The starting design was a 119-residue nanobody that sat against its target, a PqqD family peptide modification chaperone from Desulfovibrionaceae, mainly through its CDR3 loop. All structures and binding outcomes here were computed, and none was measured in an experiment.

Target sequence: MSWFKKRAPHPVIPRAQALNMVPVRSTEVRAETTAEGVVRLSYPLAVKPWFGRLADRVGLWDGRPMIKRLELDEMGGFVWERIDGERSVRRIAEEFAAHYGLQAREAELGVTAFIKDIGQRGLLGLREPV

Starting nanobody: QVQLVESGGGLVQAGGSLRLSCAASGSISSNNEMGWYRQAPGKQRELVATITSGGSTNYADSVKGRFTISRDNAKNTVYLQMNSLKPEDTAVYYCRHVQKGSIISIAYWGQGTQVTVSS

Structure prediction before any mutation:
């Protein structure tokens, strides 16, 4: 009996199917553009217990939820702006390639890697196309 | 998720020294840049110093010769040794961590640590 085994809800999605998914921004993310045109995302993050205890000892954290900020480079900002709950990953990658003059394969790899990264951080989710 | 914890700030008299530390944890790429920025009340955040994972450094003119940035890659920690501190160094100091993707990069910020230089 394996009581700790976590199963994936479904098999690994083929790449073509993953490109058809539609990214949707988390409602907890605030986005703003800085004076230099940089997209800044702000979101709440629960601090892991050991991390919070370390920060407490050095006087950096008083136990309240931390607001985390990250900034996207120009290309990341371009992609983020197209995460609208309507465009598929493929559509975003095509627009990215066309705008920056990239080969389609490189744009797909860059955009999918970016979306995986920020999705794993809880800043967006993926839904199936309608 | 990258978490950044700054430490080492405080109150110090002009001419004194402080050492800031910033530990990064979570999903850390091997190709990254870490650094320190600062923001005084009513002013924009400004660069203080950066260091790449390969050890290349960059400093603001206002701190050259007084501040030294270093890093411990095994601990994912960056340090800022601040010597000959002046009242104009008073600010909140923020750690910044830039993770490099193949095409797209993401920068993360710490919560900041206060440095106050009196007199």
């Amino acid at each position: 009996m394996s009581w700790f085994k976590k199963r994936a809800p479904h098999p690994v999605i083929p790449r073509a199917q993953a490109l058809n998914m539609v990214p949707v921004r988390s409602t907890e993310v605030r986005a703003e553009t800085t004076a230099e045109g940089v997209v800044r995302l702000s979101y709440p993050l629960a601090v892991k217990p050991w991390f919070g205890r370390l920060a407490d000892r050095v006087g950096l954290w008083d136990g309240r939820p931390m607001i985390k900020r990250l900034e996207l480079d120009e290309m990341g900002g371009f992609v983020w702006e197209r995460i609208d709950g309507e465009r598929s990953v493929r559509r975003i990658a095509e627009e990215f390639a066309a705008h920056y003059g990239l080969q389609a394969r490189e744009a797909e790899l860059g955009v999918t890697a970016f979306i995986k990264d920020i999705g794993q951080r809880g800043l967006l989710g993926l839904r199936e196309p309608v | 998720q990258v978490q950044l914890v700054e430490s080492g700030g405080g109150l110090v008299q002009a001419g004194g020294s402080l050492r800031l530390s910033c530990a990064a944890s979570g999903s850390i790429s091997s190709n990254n840049e870490m650094g320190w920025y600062r923001q005084a009340p009513g002013k924009q955040r400004e660069l203080v110093a950066t260091i790449t994972s390969g050890g290349s450094t960059n400093y603001a003119d206002s701190v050259k010769g007084r501040f030294t940035i270093s890093r411990d890659n095994a601990k994912n920690t960056v340090y800022l040794q601040m010597n000959s501190l002046k009242p104009e160094d008073t600010a909140v100091y923020y750690c910044r961590h830039v993770q490099k993707g193949s095409i797209i990069s993401i920068a993360y910020w710490g919560q900041g640590t206060q440095v106050t230089v009196s007199s």

Residues are numbered sequentially along each chain, not by an antibody scheme. The binder's Ile103 and Ile104 lay against target Met75 and Phe96, and its Ile106 against target Leu70, Leu72 and Phe114. Ser105, Ala107 and Trp109 of the binder made backbone hydrogen bonds along target Asp73, Glu71 and Arg69, while binder Tyr108 met target Leu70 and Arg121. Framework residues near the nanobody's N-terminus added further contacts. Each trial began from the best design so far, called the template.

## Trial 1: R96K/S105H/I106R

R96K/S105H/I106R was expected to weaken the complex greatly, and no reliable binding pose emerged. Binder Ile106 had rested among target Leu70, Leu72 and Phe114, an oily setting that would probably suit a charged arginine poorly. With three changes made together, that remained an inference. The starting design stayed as the template.

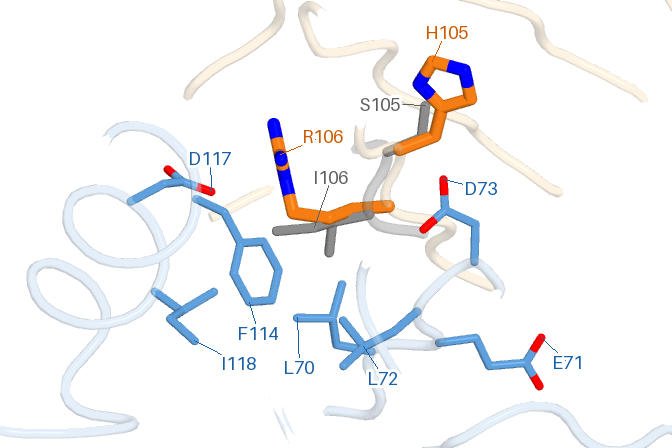
I106R and S105H near target Leu70, Leu72, Asp73 and Phe114, with old side chains in gray, new ones in orange and target residues in blue. Each close-up shows one of several predicted models, with close polar atoms joined by dashes; some don't hold up in repeat predictions, and the text doesn't count them.

## Trial 2: S102L/I103V/I104L

Here S102L/I103V/I104L sharply lowered predicted binding, leaving the nanobody without a convincing placement. Its two isoleucines had covered target Met75, Gly76, Phe96, Glu106 and Phe114. All the replacements were hydrophobic, which suggested that this surface was sensitive to shape as well as greasiness.

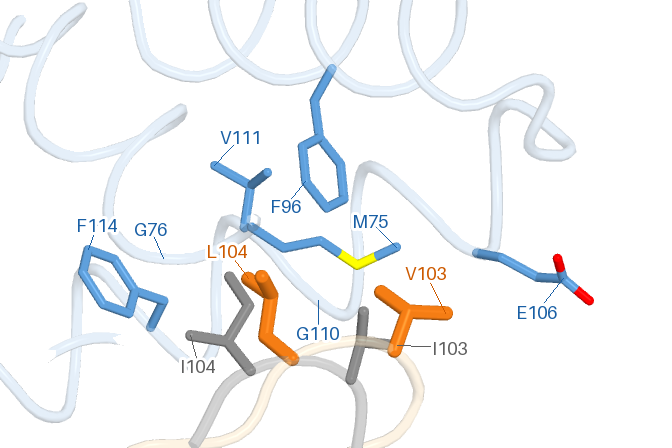
I104L and I103V beside target Met75, Gly76, Phe96 and Phe114.

## Trial 3: S102Y/I103Y/S105T

Predicted binding improved after S102Y/I103Y/S105T. Where binder Ser102 had only grazed target Gly110, the tyrosine lay against both Leu109 and Gly110; glycine's lack of a side chain can leave room on a helix for a flat ring. Binder Tyr103 kept the isoleucine's partners and also reached target Leu102, while Thr105 added packing and a backbone-to-backbone hydrogen bond with target Asp73. All three changes entered the template.

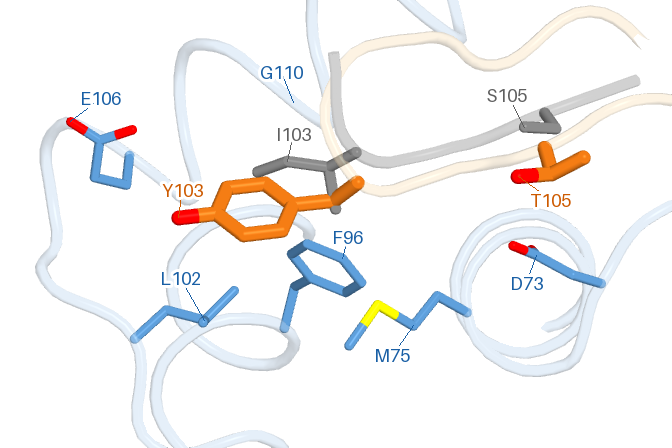
I103Y and S105T with target Asp73, Met75, Phe96 and Leu102.

## Trial 4: Y102M/A107H

Y102M/A107H was expected to leave the complex about as stable, and was not kept. Methionine covered target Leu109 and Gly110 as tyrosine had, and touched Glu106 too, so a ring seemed optional there. Binder His107 preserved alanine's main-chain hydrogen bond with target Glu71.

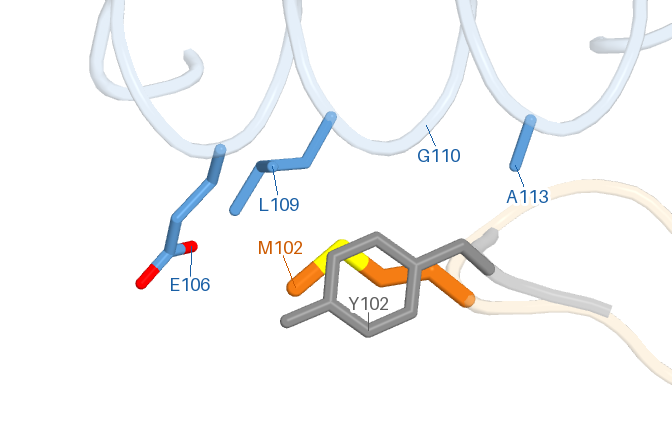
Y102M against target Glu106, Leu109, Gly110 and Ala113.

## Trial 5: Y102R/Y103S

Y102R/Y103S kept modelled binding roughly steady, though in a different pose. Both binder residues left their former partners to hydrogen-bond with target Asp73, and Ser103 also touched target Phe114. Because the interface rearranged, the tie said little about how these side chains would suit the earlier pose. The template kept its tyrosines.

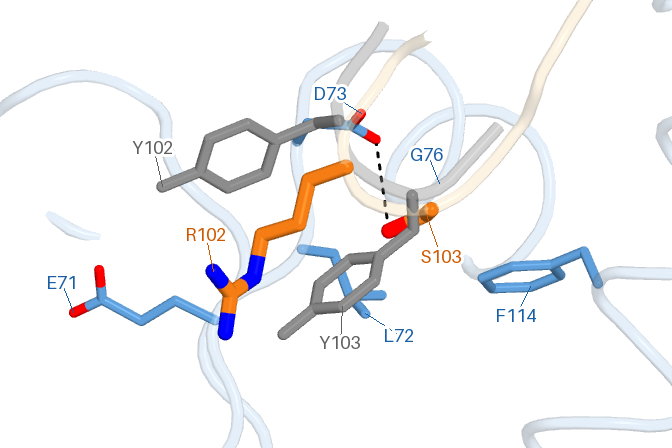
Y103S and Y102R near target Asp73 and Phe114, with the old binder laid onto the new pose.

## Trial 6: I104N/A107V

After I104N/A107V, predicted binding deteriorated badly, and no trustworthy pose remained. Asparagine may have been a poor substitute for binder Ile104 against target Met75, Phe96 and Phe114. Alternatively, a branched valine at 107 could have disturbed the backbone pairing with target Glu71.

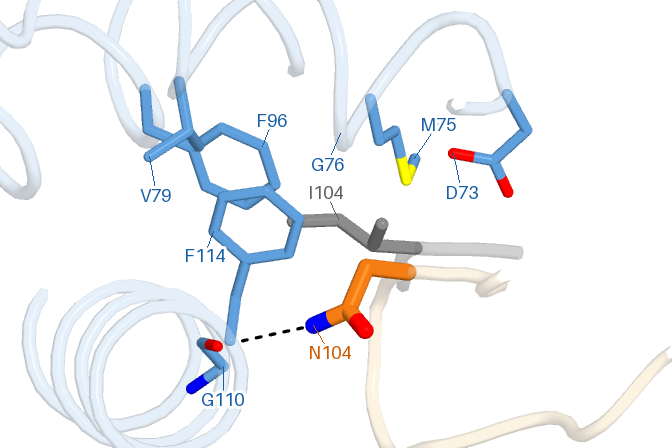
I104N amid target Met75, Gly76, Phe96 and Phe114.

## Trial 7: Q99E/T105R

Q99E/T105R was expected to weaken the complex severely, and the binder could not be placed with confidence. Its Gln99 had been brushing target Asp117 and Arg121, so a glutamate there might have been repelled by the aspartate. Arginine at 105 offered a charge complementary to target Asp73, but may have been too long to reproduce threonine's close fit.

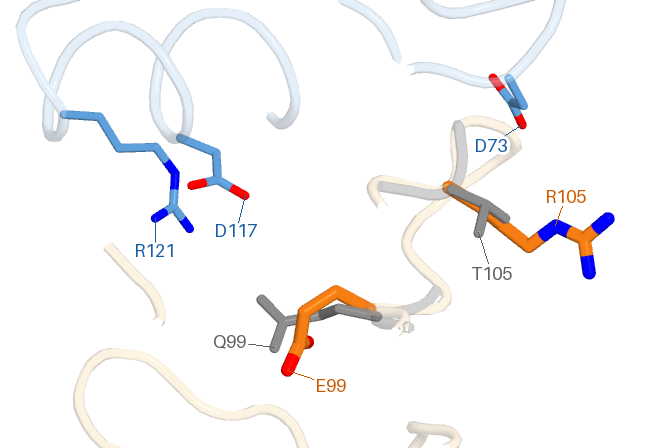
T105R and Q99E with target Asp73, Asp117 and Arg121.

## Trial 8: Y103L/I106V/A107G

Here Y103L/I106V/A107G lowered computed binding. Each binder side chain became smaller: Leu103 only skimmed the patch tyrosine had covered, and Val106 held target Leu70 and Leu72 but lost Phe114. Gly107 retained the backbone bond to target Glu71. Binder Arg96 gained a salt bridge with that same glutamate, apparently too little to offset the thinner packing.

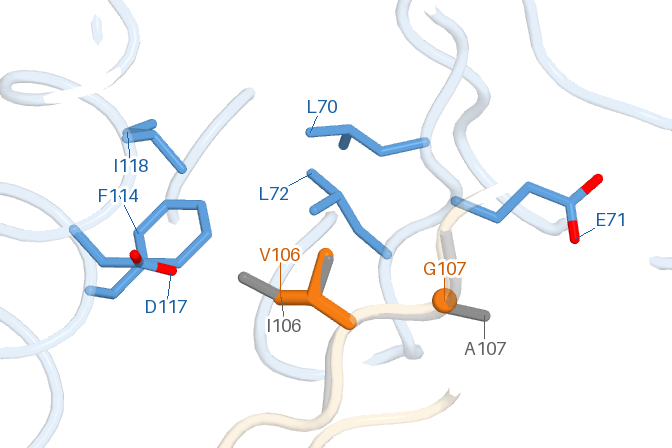
I106V and A107G beside target Leu70, Glu71, Leu72 and Phe114.

## Trial 9: Y102W/I104K

Modelled binding fell steeply after Y102W/I104K, with no dependable pose to inspect. Lysine put a charge where binder Ile104 had nestled against target Met75, Phe96 and Phe114, and burying a charge is usually costly. The bulkier ring at 102 could also have contributed.

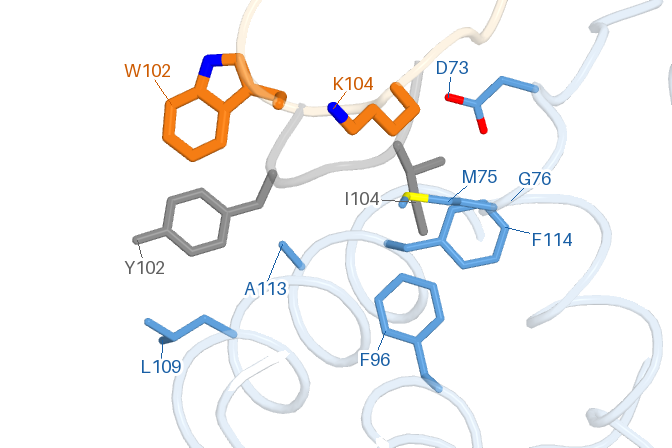
Y102W and I104K near target Met75, Phe96, Leu109 and Phe114, with the variant laid onto the earlier design's pose.

## Trial 10: I104V/I106L

I104V/I106L was predicted to make the complex much weaker, and its pose became uncertain. One change removed a carbon and the other moved a branch. Both binder isoleucines had touched target Phe114, so reshaping them together may have spoiled a shared fit around that ring.

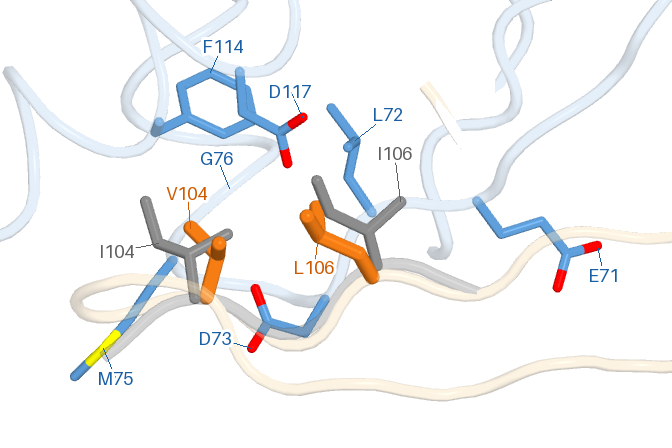
I104V and I106L near target Leu72, Met75 and Phe114, with the variant superimposed on the earlier design's pose.

## Trial 11: S27Y/I104M

S27Y/I104M reduced predicted binding. In CDR1, Tyr27 made only glancing contact with target Arg121, much as serine had. Binder Met104 kept the isoleucine's partners and added target Val79 and Gly110, but neighbouring Thr105 lost its packing against target Asp73. The longer side chain may have gained reach at the expense of the loop's seating.

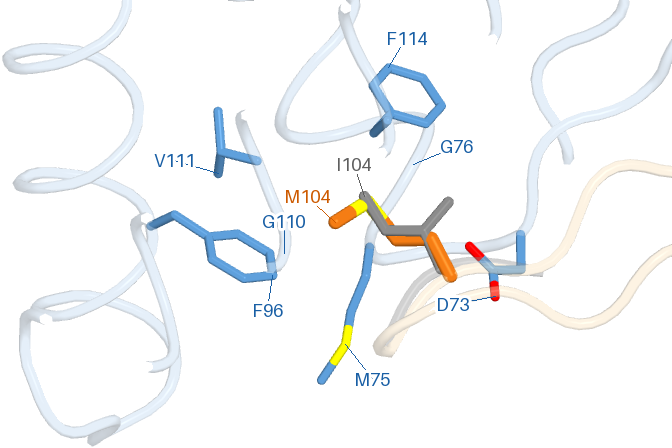
I104M among target Met75, Phe96, Gly110 and Phe114.

## Trial 12: T52E/Y108E

Computed binding improved after T52E/Y108E. Binder Tyr108 had hydrogen-bonded to target Arg121; glutamate instead formed salt bridges with target Lys68 and Arg121 while still touching Leu70. That charge match was the likelier explanation, since position 52 in CDR2 made no lasting contact before or after. Binder Trp109 and Gln111 lost hydrogen bonds to the target backbone, but both changes were carried forward.

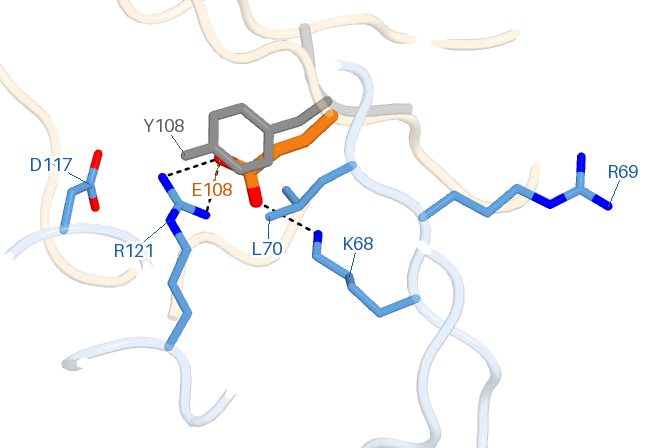
Y108E with target Lys68, Leu70 and Arg121.

## Trial 13: R96K/Y102W/I104T

R96K/Y102W/I104T was expected to leave binding essentially unchanged. In the binder, Lys96 lost arginine's salt bridge to target Glu71, while Trp102 kept most of tyrosine's contacts. Thr104 no longer reached target Phe96, but binder Tyr103 picked up packing on that ring and on target Met75, perhaps compensating. A small polar residue was thus tolerated at 104 in this company. The template stood.

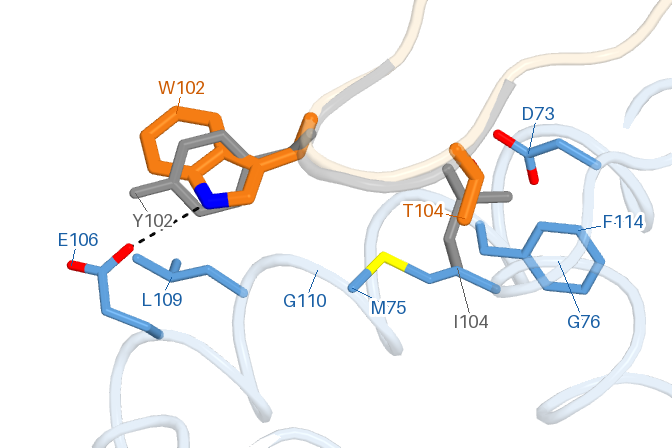
I104T and Y102W beside target Met75, Glu106, Leu109 and Phe114.

## Trial 14: N31H/T105N

Here N31H/T105N raised predicted binding and gave a new template. His31 in CDR1 reached target Pro9, where asparagine had found no steady partner. Binder Asn105 kept the backbone hydrogen bonds to target Asp73 but shed threonine's other contacts with it, and Tyr103 gained packing on target Met75. The added packing may have helped, though neither change was tested alone.

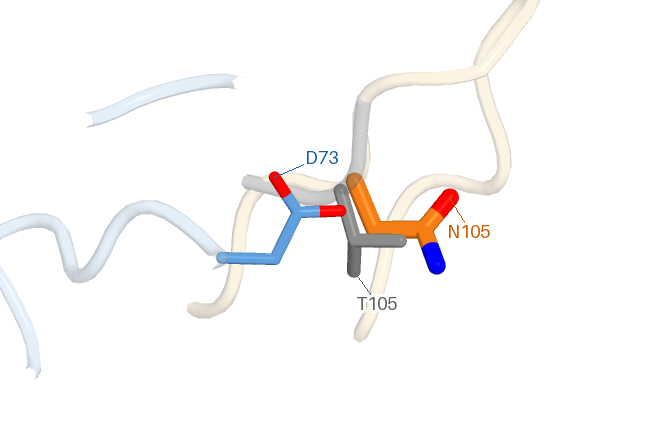
T105N next to target Asp73.

## Trial 15: Y102W/A107I

After Y102W/A107I, modelled binding deteriorated. Tryptophan kept a hydrogen bond to target Glu106 but lost the tyrosine's packing against that residue and target Pro11. Binder Ile107 retained its backbone bond to target Glu71 and added side-chain contact. The lost packing was a possible cause, but Trp102 had been tolerated in trial 13, so branching at 107 was also suspect.

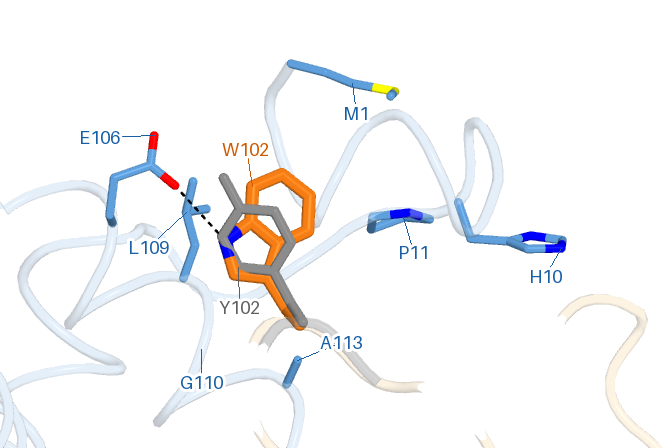
Y102W with target Pro11, Glu106, Leu109 and Gly110.

## Trial 16: Y102H/Y103L/E108Y

Y102H/Y103L/E108Y was expected to weaken the complex substantially. Replacing the binder's two tyrosines removed their hydrogen bonds to target Glu106 and their packing on target Pro11, Met75 and Leu102. Restoring Tyr108 traded the salt bridge with target Arg121 for a hydrogen bond and packing, and binder Gln99 lost its bonds to target Asp117 and Arg121. These scattered losses probably added up.

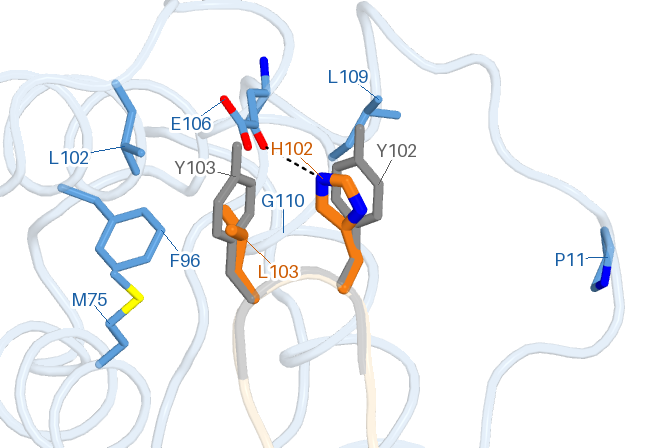
Y103L and Y102H near target Pro11, Met75, Phe96 and Glu106.

## Trial 17: I104H/N105H

I104H/N105H increased computed binding, and both changes joined the template. Binder His104 left target Met75, Gly76 and Phe96 to lie against Ala113 and Phe114 and hydrogen-bond with Asp117, a plausible use of a ring that is both flat and polar. His105 kept the backbone bonds to target Asp73 and added packing there.

The neighbours adjusted too. Binder Tyr103 took over target Gly110 from Tyr102, and binder Ile106 exchanged target Phe114 for Ile118 and Arg121.

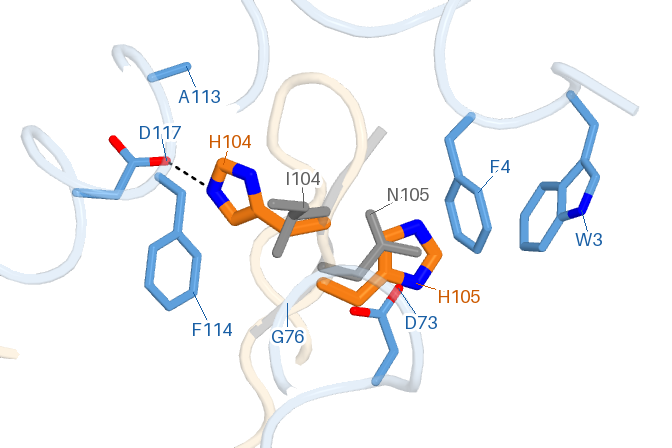
I104H and N105H with target Asp73, Ala113, Phe114 and Asp117.

## Trial 18: Y103V/H104N

Predicted binding deteriorated sharply after Y103V/H104N, and no credible pose was found. Valine was probably too short to span target Met75, Phe96 and Leu102, and could not replace tyrosine's hydrogen bond to target Glu106. Asparagine could still form hydrogen bonds, but lacked the ring that histidine had set against target Phe114.

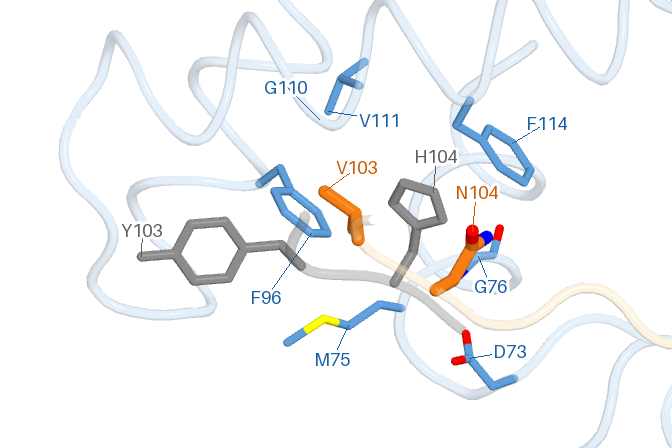
Y103V and H104N beside target Met75, Phe96, Gly110 and Phe114.

## What this target wants from a binder

The best design came from trial 17. It carried N31H/T52E/S102Y/I103Y/I104H/S105H/Y108E and was predicted to bind far better than the start, with a confidently modelled interface.

Final nanobody: QVQLVESGGGLVQAGGSLRLSCAASGSISSHNEMGWYRQAPGKQRELVATIESGGSTNYADSVKGRFTISRDNAKNTVYLQMNSLKPEDTAVYYCRHVQKGYYHHIAEWGQGTQVTVSS

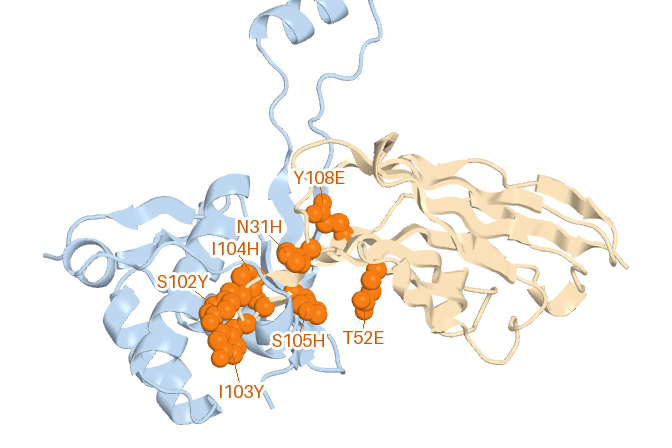
The whole final complex, with the target in pale blue, the binder in pale orange and side chains that differ from the start as orange spheres.

The predictions favored a CDR3 that paired its backbone with target Glu71 and Asp73 through positions 107 and 105, then covered the nearby helices with side chains able to both pack and hydrogen-bond. Tyrosines at 102 and 103 did this around target Glu106, and histidine at 104 did it at target Phe114 and Asp117. Isoleucine at 106 suited target Leu70 and Leu72, glutamate at 108 complemented target Arg121, and binder Gln99 bridged target Asp117 and Arg121. Outside CDR3, His31 added a contact with target Ala8.

The predictions disfavored every variant that replaced the binder's Ile106, put valine or leucine at 103, or put valine, isoleucine or glycine at 107. Position 104 followed no simple hydrophobic rule: histidine and threonine were accommodated, whereas leucine, valine, methionine, asparagine and lysine appeared only in designs predicted to bind less well. Because changes always came in groups, these preferences are best read as applying to combinations of residues in this loop.